# Fitting a nanobody to 4-carboxymuconolactone decarboxylase

A surface that mixes charged loops with hydrophobic strands poses a double problem. A binder must cover the nonpolar side chains closely while finding partners for the polar groups it removes from water. This site on 4-carboxymuconolactone decarboxylase from Campylobacterales is such a surface, and the binder is a nanobody.

Target sequence: MQTNNFILSGILASAMLVCFTQGADLAQELTKEAKEIKGDSRIFSGEVRVTMLFEKNAWRDFSGARVHFSPKARSAWHTHPAGQTLIVTQGVIYTGTKDGIVYKAEAGESIACPPNVDHWHGAGLESSGTHIALTQYDKDSNVVWGQKLSDEEYLQAIKQTEKRK

Starting nanobody: EVQLVESGGGLVQAGGSLRLSCAASGRTDIIYSMGWFRQAPGKERTFVARITWSSGSTYYADSVKGRFTISRDNAKNTVYLQMNSLKPEDTAIYYCAARDAGYIGDEYHYWGQGTQVTVSS

All structures and changes in binding here are predictions, not measurements. Numbering is sequential along each chain, with no antibody scheme, and residues belong to the nanobody unless marked as the target's.

At the start, Tyr32 in CDR1, Arg50 and Thr52 in CDR2, and Arg99 in CDR3 surround target Glu55. Further along CDR3, Tyr103 and Ile104 meet target Ile43, Phe44, Val50 and Trp145. Each design is made from the current lead, the best sequence so far.

## 1. R50A/Y59A

As a result of R50A/Y59A, predicted affinity decreases. In CDR2, Arg50 forms a salt bridge with target Glu55 and a hydrogen bond to the backbone of target Lys56, while Tyr59 rests against target Asn57 and Ala58. Neither alanine keeps a lasting contact, and either loss could be responsible. The starting sequence remains the lead.

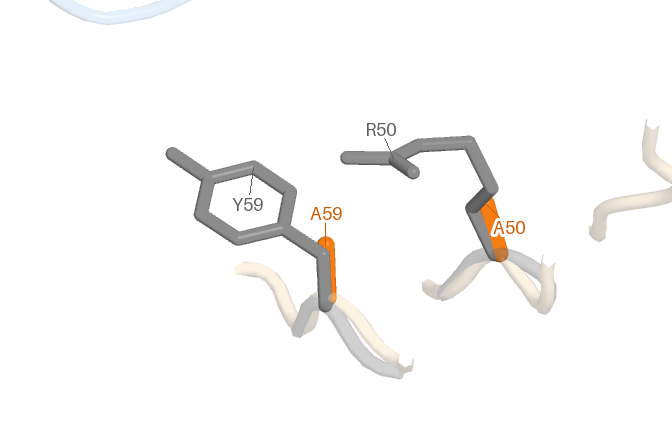
R50A/Y59A, with the old binder laid onto the new pose, old side chains gray and new ones orange; target residues, otherwise blue, are too distant to appear. In every panel, a dashed line is a polar contact in that particular model; some don't hold up in repeat predictions, and the text doesn't count them.

## 2. R99Y/G102M

Against the target, the R99Y/G102M form is predicted to perform far worse than the current lead. Arg99 normally pairs with target Glu55, and Gly102 makes a backbone-to-backbone hydrogen bond with target Asp40. The variant cannot be placed reliably. Methionine may be too large where two backbones approach so closely, though its effect is not isolated.

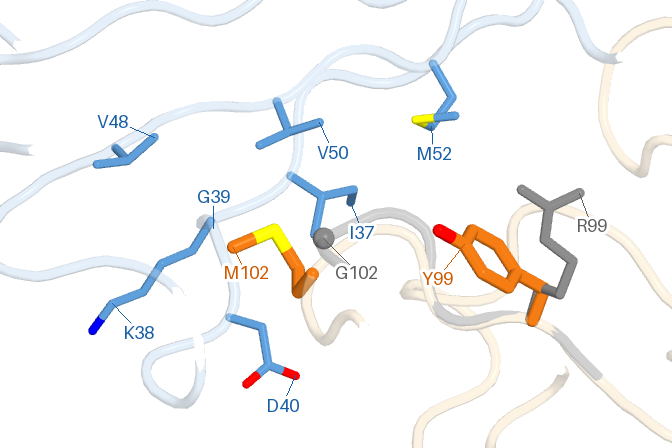
R99Y/G102M laid onto the earlier pose, near target Ile37, Gly39, Asp40, Val50 and Met52.

## 3. S54A/R99N

Once S54A/R99N is in the sequence, affinity is expected to be about unchanged. Position 54 in CDR2 only grazes the target with either side chain. Asn99 gives up the salt bridge to target Glu55, while Ile30 gains packing against target Ile37, and Tyr103 against target Arg42. These gains may offset the loss, and the lead is unchanged.

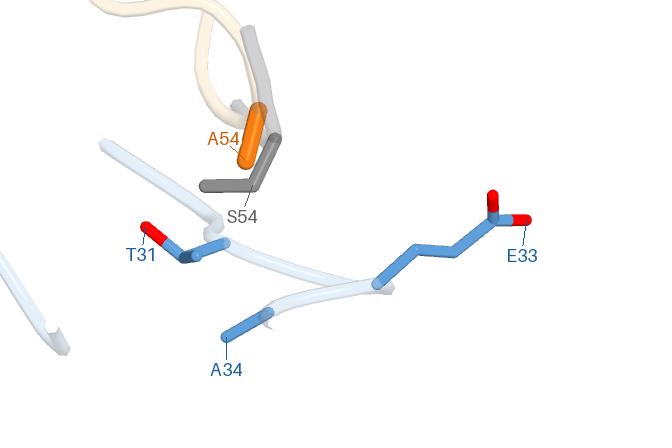
S54A beside target Thr31, Glu33 and Ala34.

## 4. Y103K

As a result of Y103K, computed affinity falls sharply. Tyr103 lies against target Asp40, Ile43 and Trp145, and with lysine there is no dependable model of the complex. A positive charge might seem to suit the aspartate, but a flexible chain probably cannot replace the ring's broad packing face.

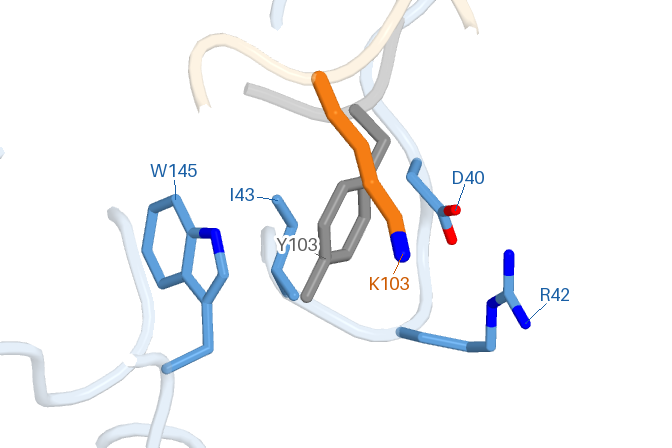
Y103K among target Asp40, Arg42, Ile43 and Trp145.

## 5. G102Y

The G102Y form is predicted to bind far worse than the current lead. Glycine brings the CDR3 backbone within hydrogen-bonding reach of target Asp40, whereas the tyrosine variant finds no convincing placement. As with methionine in design 2, the likely difficulty is a large side chain in a tight space.

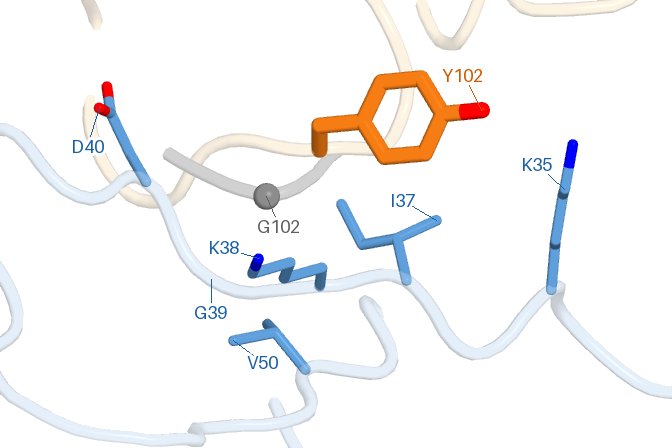
G102Y near target Ile37, Lys38, Gly39 and Asp40.

## 6. G102A/D106A

Once G102A/D106A is in place, modelled affinity is higher. Ala102 keeps the backbone bond to target Asp40 and adds packing against that residue and target Gly39, so a methyl group apparently fits. Ala106 still touches target Tyr137 but removes a negative charge near target Asp140. Tyr103 also gains target Arg42, while Ala101 loses target Ile37. Either mutation could supply the benefit, and both are carried forward.

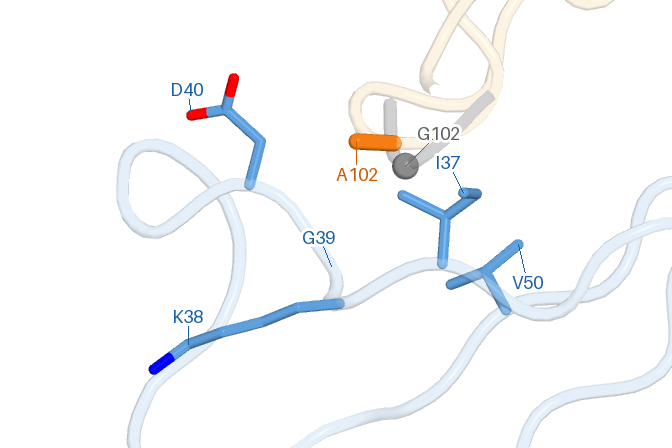
G102A beside target Ile37, Gly39 and Asp40.

## 7. A106I

As a result of A106I, predicted affinity decreases. The larger CDR3 side chain reaches beyond target Tyr137 to target Asp140 and Ser141. Elsewhere, Ser33 loses its hydrogen bond to target Glu55, Ser54 its packing against target Ala34, and framework Lys65 its salt bridge to target Asp25. Covering polar residues with hydrocarbon seems a poor exchange.

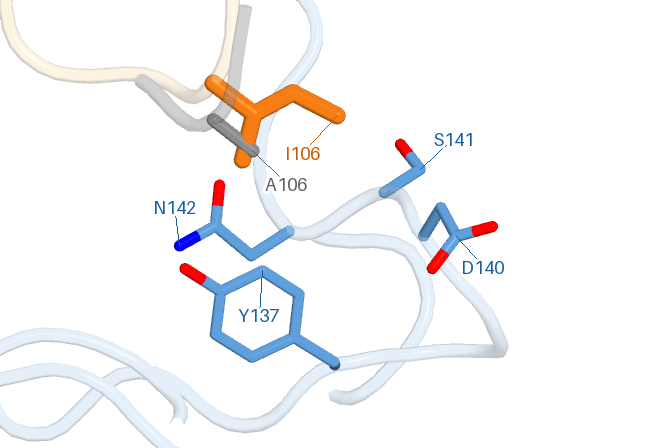
A106I with target Tyr137, Asp140, Ser141 and Asn142.

## 8. I30S

Against the target, the I30S form performs better in the prediction than the current lead. In CDR1, Ile30 only brushes target Ile37, yet the smaller serine settles against it, as does Ala101. Asp100 also escapes the like charge of target Asp40, although the Lys65 salt bridge is lost. Less bulk may let the loops seat better. Ser30 is kept.

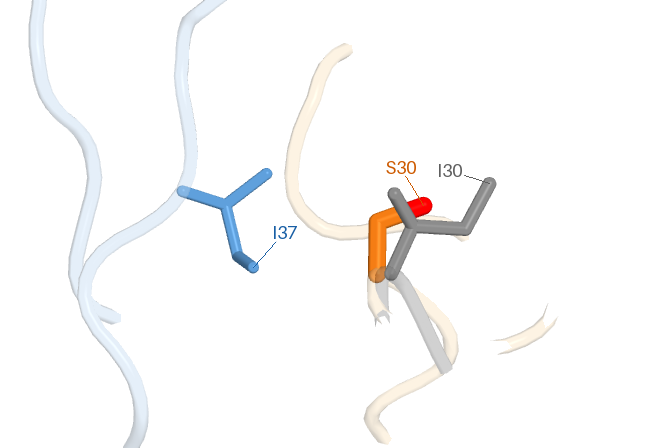
I30S next to target Ile37.

## 9. S55N/I104P

With S55N/I104P in the sequence, affinity is expected to be higher. Ser55 in CDR2 scarcely reaches the target, whereas the longer Asn55 hydrogen-bonds to target Glu29 and Thr31. Pro104 keeps isoleucine's packing against target Phe44, Val50 and Met52 and adds target Trp145, making a backbone hydrogen bond to it as Tyr103 loses one. Framework Arg72 and Asn74 engage target Glu33.

The amide's bonds and proline's stiffening of CDR3 could both contribute. The pair joins the lead.

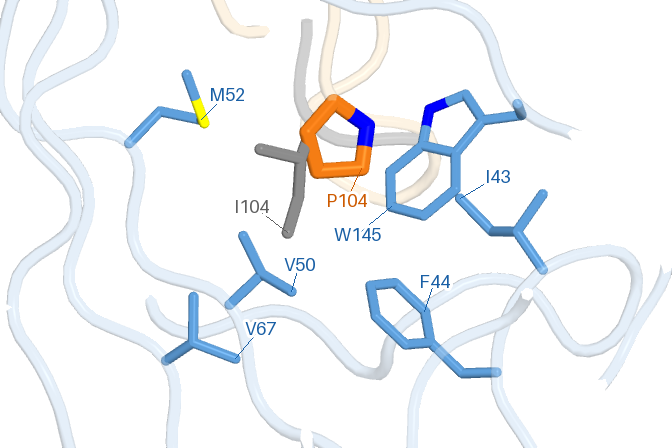
I104P among target Phe44, Val50, Met52 and Trp145.

## 10. Y32H/N55H

As a result of Y32H/N55H, computed affinity decreases. Tyr32 spans target Met52 and Glu55, but the smaller His32 reaches only the methionine. His55 touches target Thr31 without either of asparagine's hydrogen bonds, suggesting that the ring holds its polar atoms in less useful places. Both positions lose contacts, so neither can be singled out.

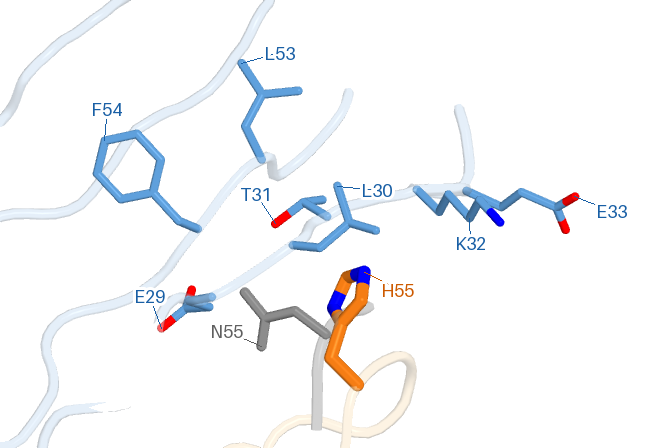
N55H near target Glu29, Leu30 and Thr31.

## 11. S33Y

The S33Y form is predicted to perform far worse than the current lead. Ser33 in CDR1 hydrogen-bonds to target Glu55. Tyrosine merely leans against it, Arg50 loses its salt bridge to the same glutamate, and Ser30 parts from target Ile37. The ring probably crowds a compact polar cluster.

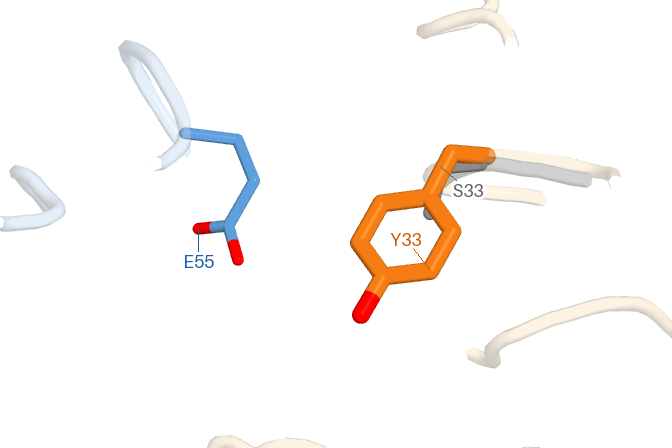
S33Y beside target Glu55.

## 12. S54N/P104I

Once S54N/P104I is introduced, modelled affinity is lower. In the lead, Ser54 hydrogen-bonds to the backbone of target Lys32, Glu33 and Leu53; Asn54 instead bonds to that of target Met52. Ile104 keeps the backbone bond to target Trp145 but no longer packs against it or target Met52. Ser33 and Thr52 also release target Glu55. The result fits a preference for serine, proline or both.

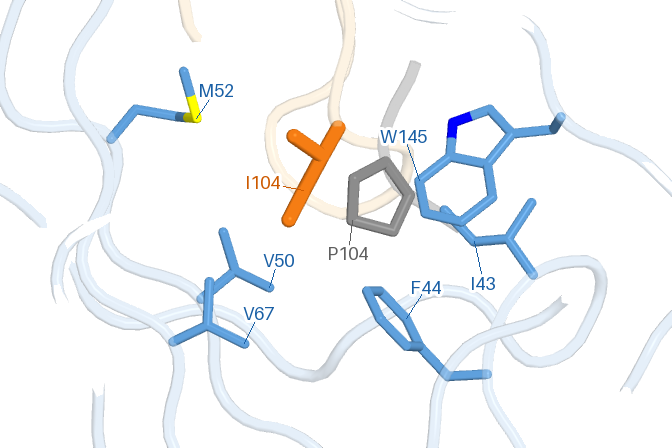
P104I among target Phe44, Val50, Met52 and Trp145.

## 13. Y59W/A101I

As a result of Y59W/A101I, predicted affinity decreases. Trp59 retains target Lys56 and Asn57 but loses target Ala58, while Ile101 in CDR3 adds target Val50. Ser30 and Ala106 lose packing, and Ser54 its backbone bond to target Lys32. The added bulk may prop neighbouring residues away from the surface.

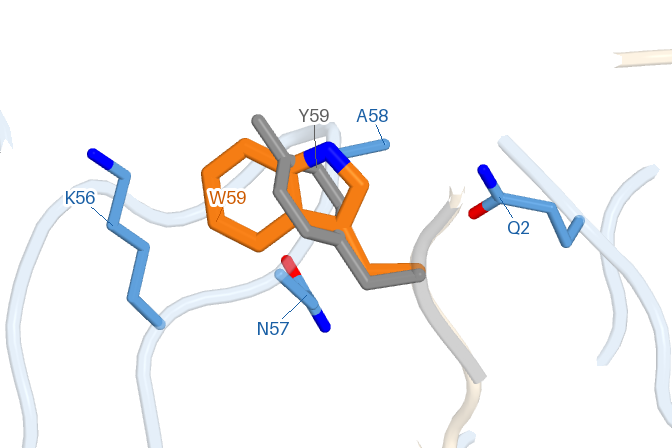
Y59W near target Lys56, Asn57 and Ala58.

## 14. W53L/Y59L

Against the target, the W53L/Y59L form is computed to outperform the current lead. Like tryptophan, Leu53 only skims target Glu33, and Leu59 keeps only target Asn57 among tyrosine's partners. Ser57 gains a hydrogen bond to that asparagine, while Arg72 loses its salt bridge. The contacts do not clearly explain the improvement. Both CDR2 leucines are carried forward.

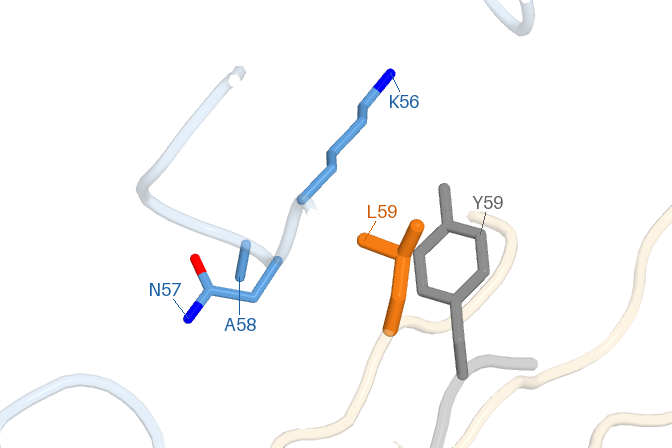
Y59L near target Lys56, Asn57 and Ala58.

## 15. S54N/N55H

Once S54N/N55H is in the sequence, affinity is expected to be lower. Asn54 loses serine's packing against target Glu33 and Ala34. His55 trades the bonds to target Glu29 and Thr31 for one to the backbone of target Leu30. Ser33, Arg50 and Thr52 all lose bonds to target Glu55, suggesting that the disturbance spreads beyond the tip of CDR2.

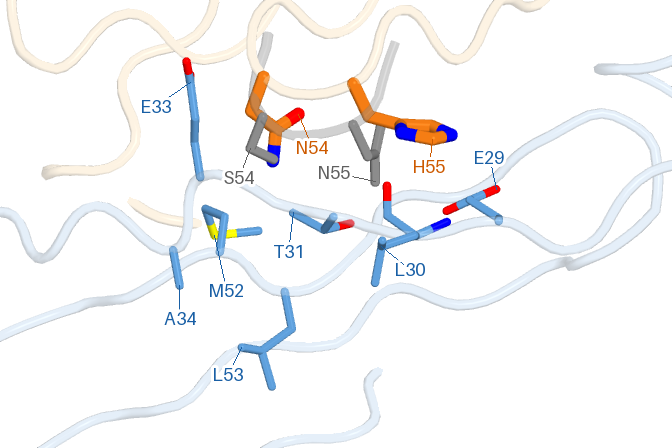
S54N/N55H with target Glu29, Leu30, Thr31, Glu33 and Ala34.

## 16. N55H/R99N

As a result of N55H/R99N, predicted affinity drops steeply. His55 lies against target Leu30 and Thr31 without asparagine's hydrogen bonds, Asn99 cannot form the salt bridge to target Glu55, and Thr52 and Ser54 lose packing. R99N is tolerated in design 3, so the arginine may matter more when CDR2 is also disturbed, although the backgrounds differ.

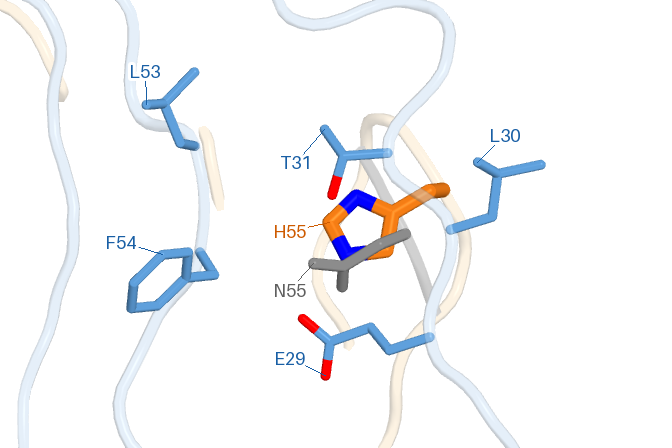
N55H beside target Glu29, Leu30 and Thr31.

## 17. S33D/T58D

The S33D/T58D form is predicted to perform on a par with the current lead. Asp33 replaces a hydrogen bond to target Glu55 with a nearby like charge, and Tyr32 and Thr52 lose their hold on that residue. Position 58 in CDR2 stays peripheral. Arg99 may compensate, now packing against the glutamate and hydrogen-bonding to target Tyr137. Neither mutation is adopted.

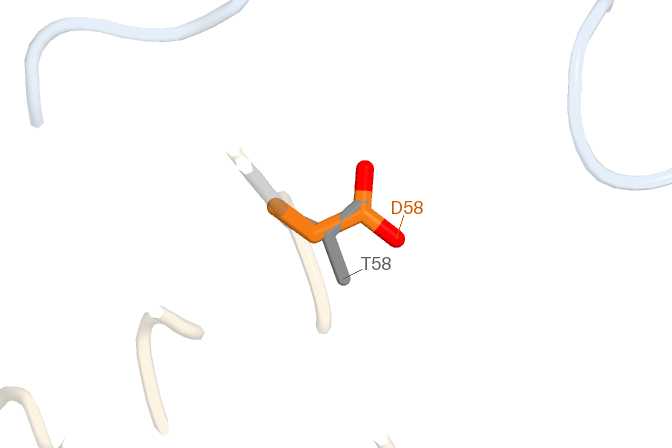
T58D, with no target residue near enough to be drawn.

## 18. R50S

Once R50S is in the sequence, computed affinity is about unchanged. Serine gives up arginine's contacts with target Glu55 and Lys56, and Tyr32, Ser33 and Thr52 also lose contacts with the glutamate. Arg99 again engages target Glu55 and Tyr137 more fully, perhaps making up the difference. This tolerance cautions against blaming design 1 on the missing arginine alone. The lead keeps Arg50.

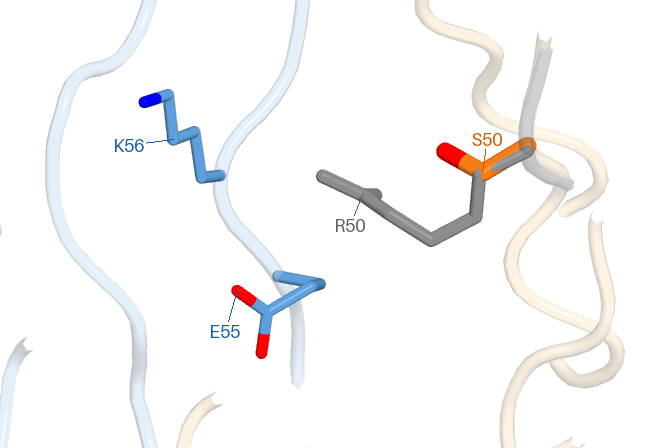
R50S near target Glu55 and Lys56.

## What the target asks of a binder

The best overall is design 14, carrying I30S/W53L/S55N/Y59L/G102A/I104P/D106A. It is predicted to bind far better than the start, and its interface is modelled with confidence.

Final nanobody: EVQLVESGGGLVQAGGSLRLSCAASGRTDSIYSMGWFRQAPGKERTFVARITLSNGSTLYADSVKGRFTISRDNAKNTVYLQMNSLKPEDTAIYYCAARDAAYPGAEYHYWGQGTQVTVSS

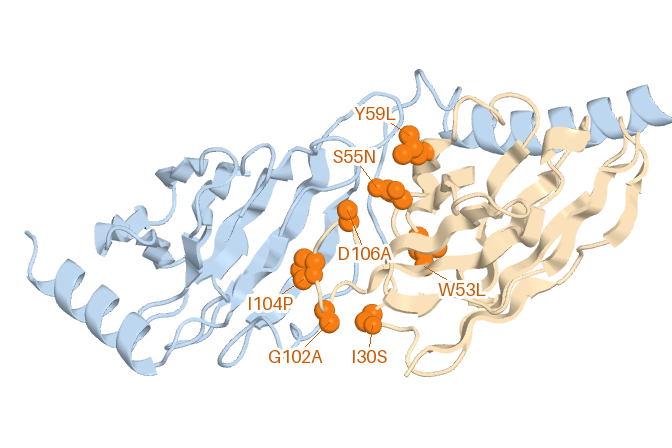
The final complex, with the target pale blue, the nanobody pale orange and side chains that differ from the start as orange spheres.

In CDR3, the predictions favor close, compact packing. Tyr103 supplies an aromatic face to target Asp40, Arg42, Ile43 and Trp145, and Pro104 covers target Phe44 and Val50. Position 102 is best kept small, with its backbone bonded to target Asp40, and alanine suits positions 101 and 106.

In CDR1 and CDR2, they favor small polar side chains: Ser30 against target Ile37, Ser54 against target Glu33 and Ala34, and Asn55 bonded to target Glu29 and Thr31. Leucines serve at 53 and 59. Tyr32, Ser33, Arg50, Thr52 and Arg99 share target Glu55, and either arginine appears replaceable in some settings. Of the retained mutations, only I30S is tested alone; the others are supported as pairs.

The predictions disfavor large side chains at 33 and 102, lysine at 103 and isoleucine at 106. Every design with Asn54 or His55 also fares worse, as does enlarging 59 and 101 together. At this site, the contacts that added bulk gains locally tend to cost others across the interface.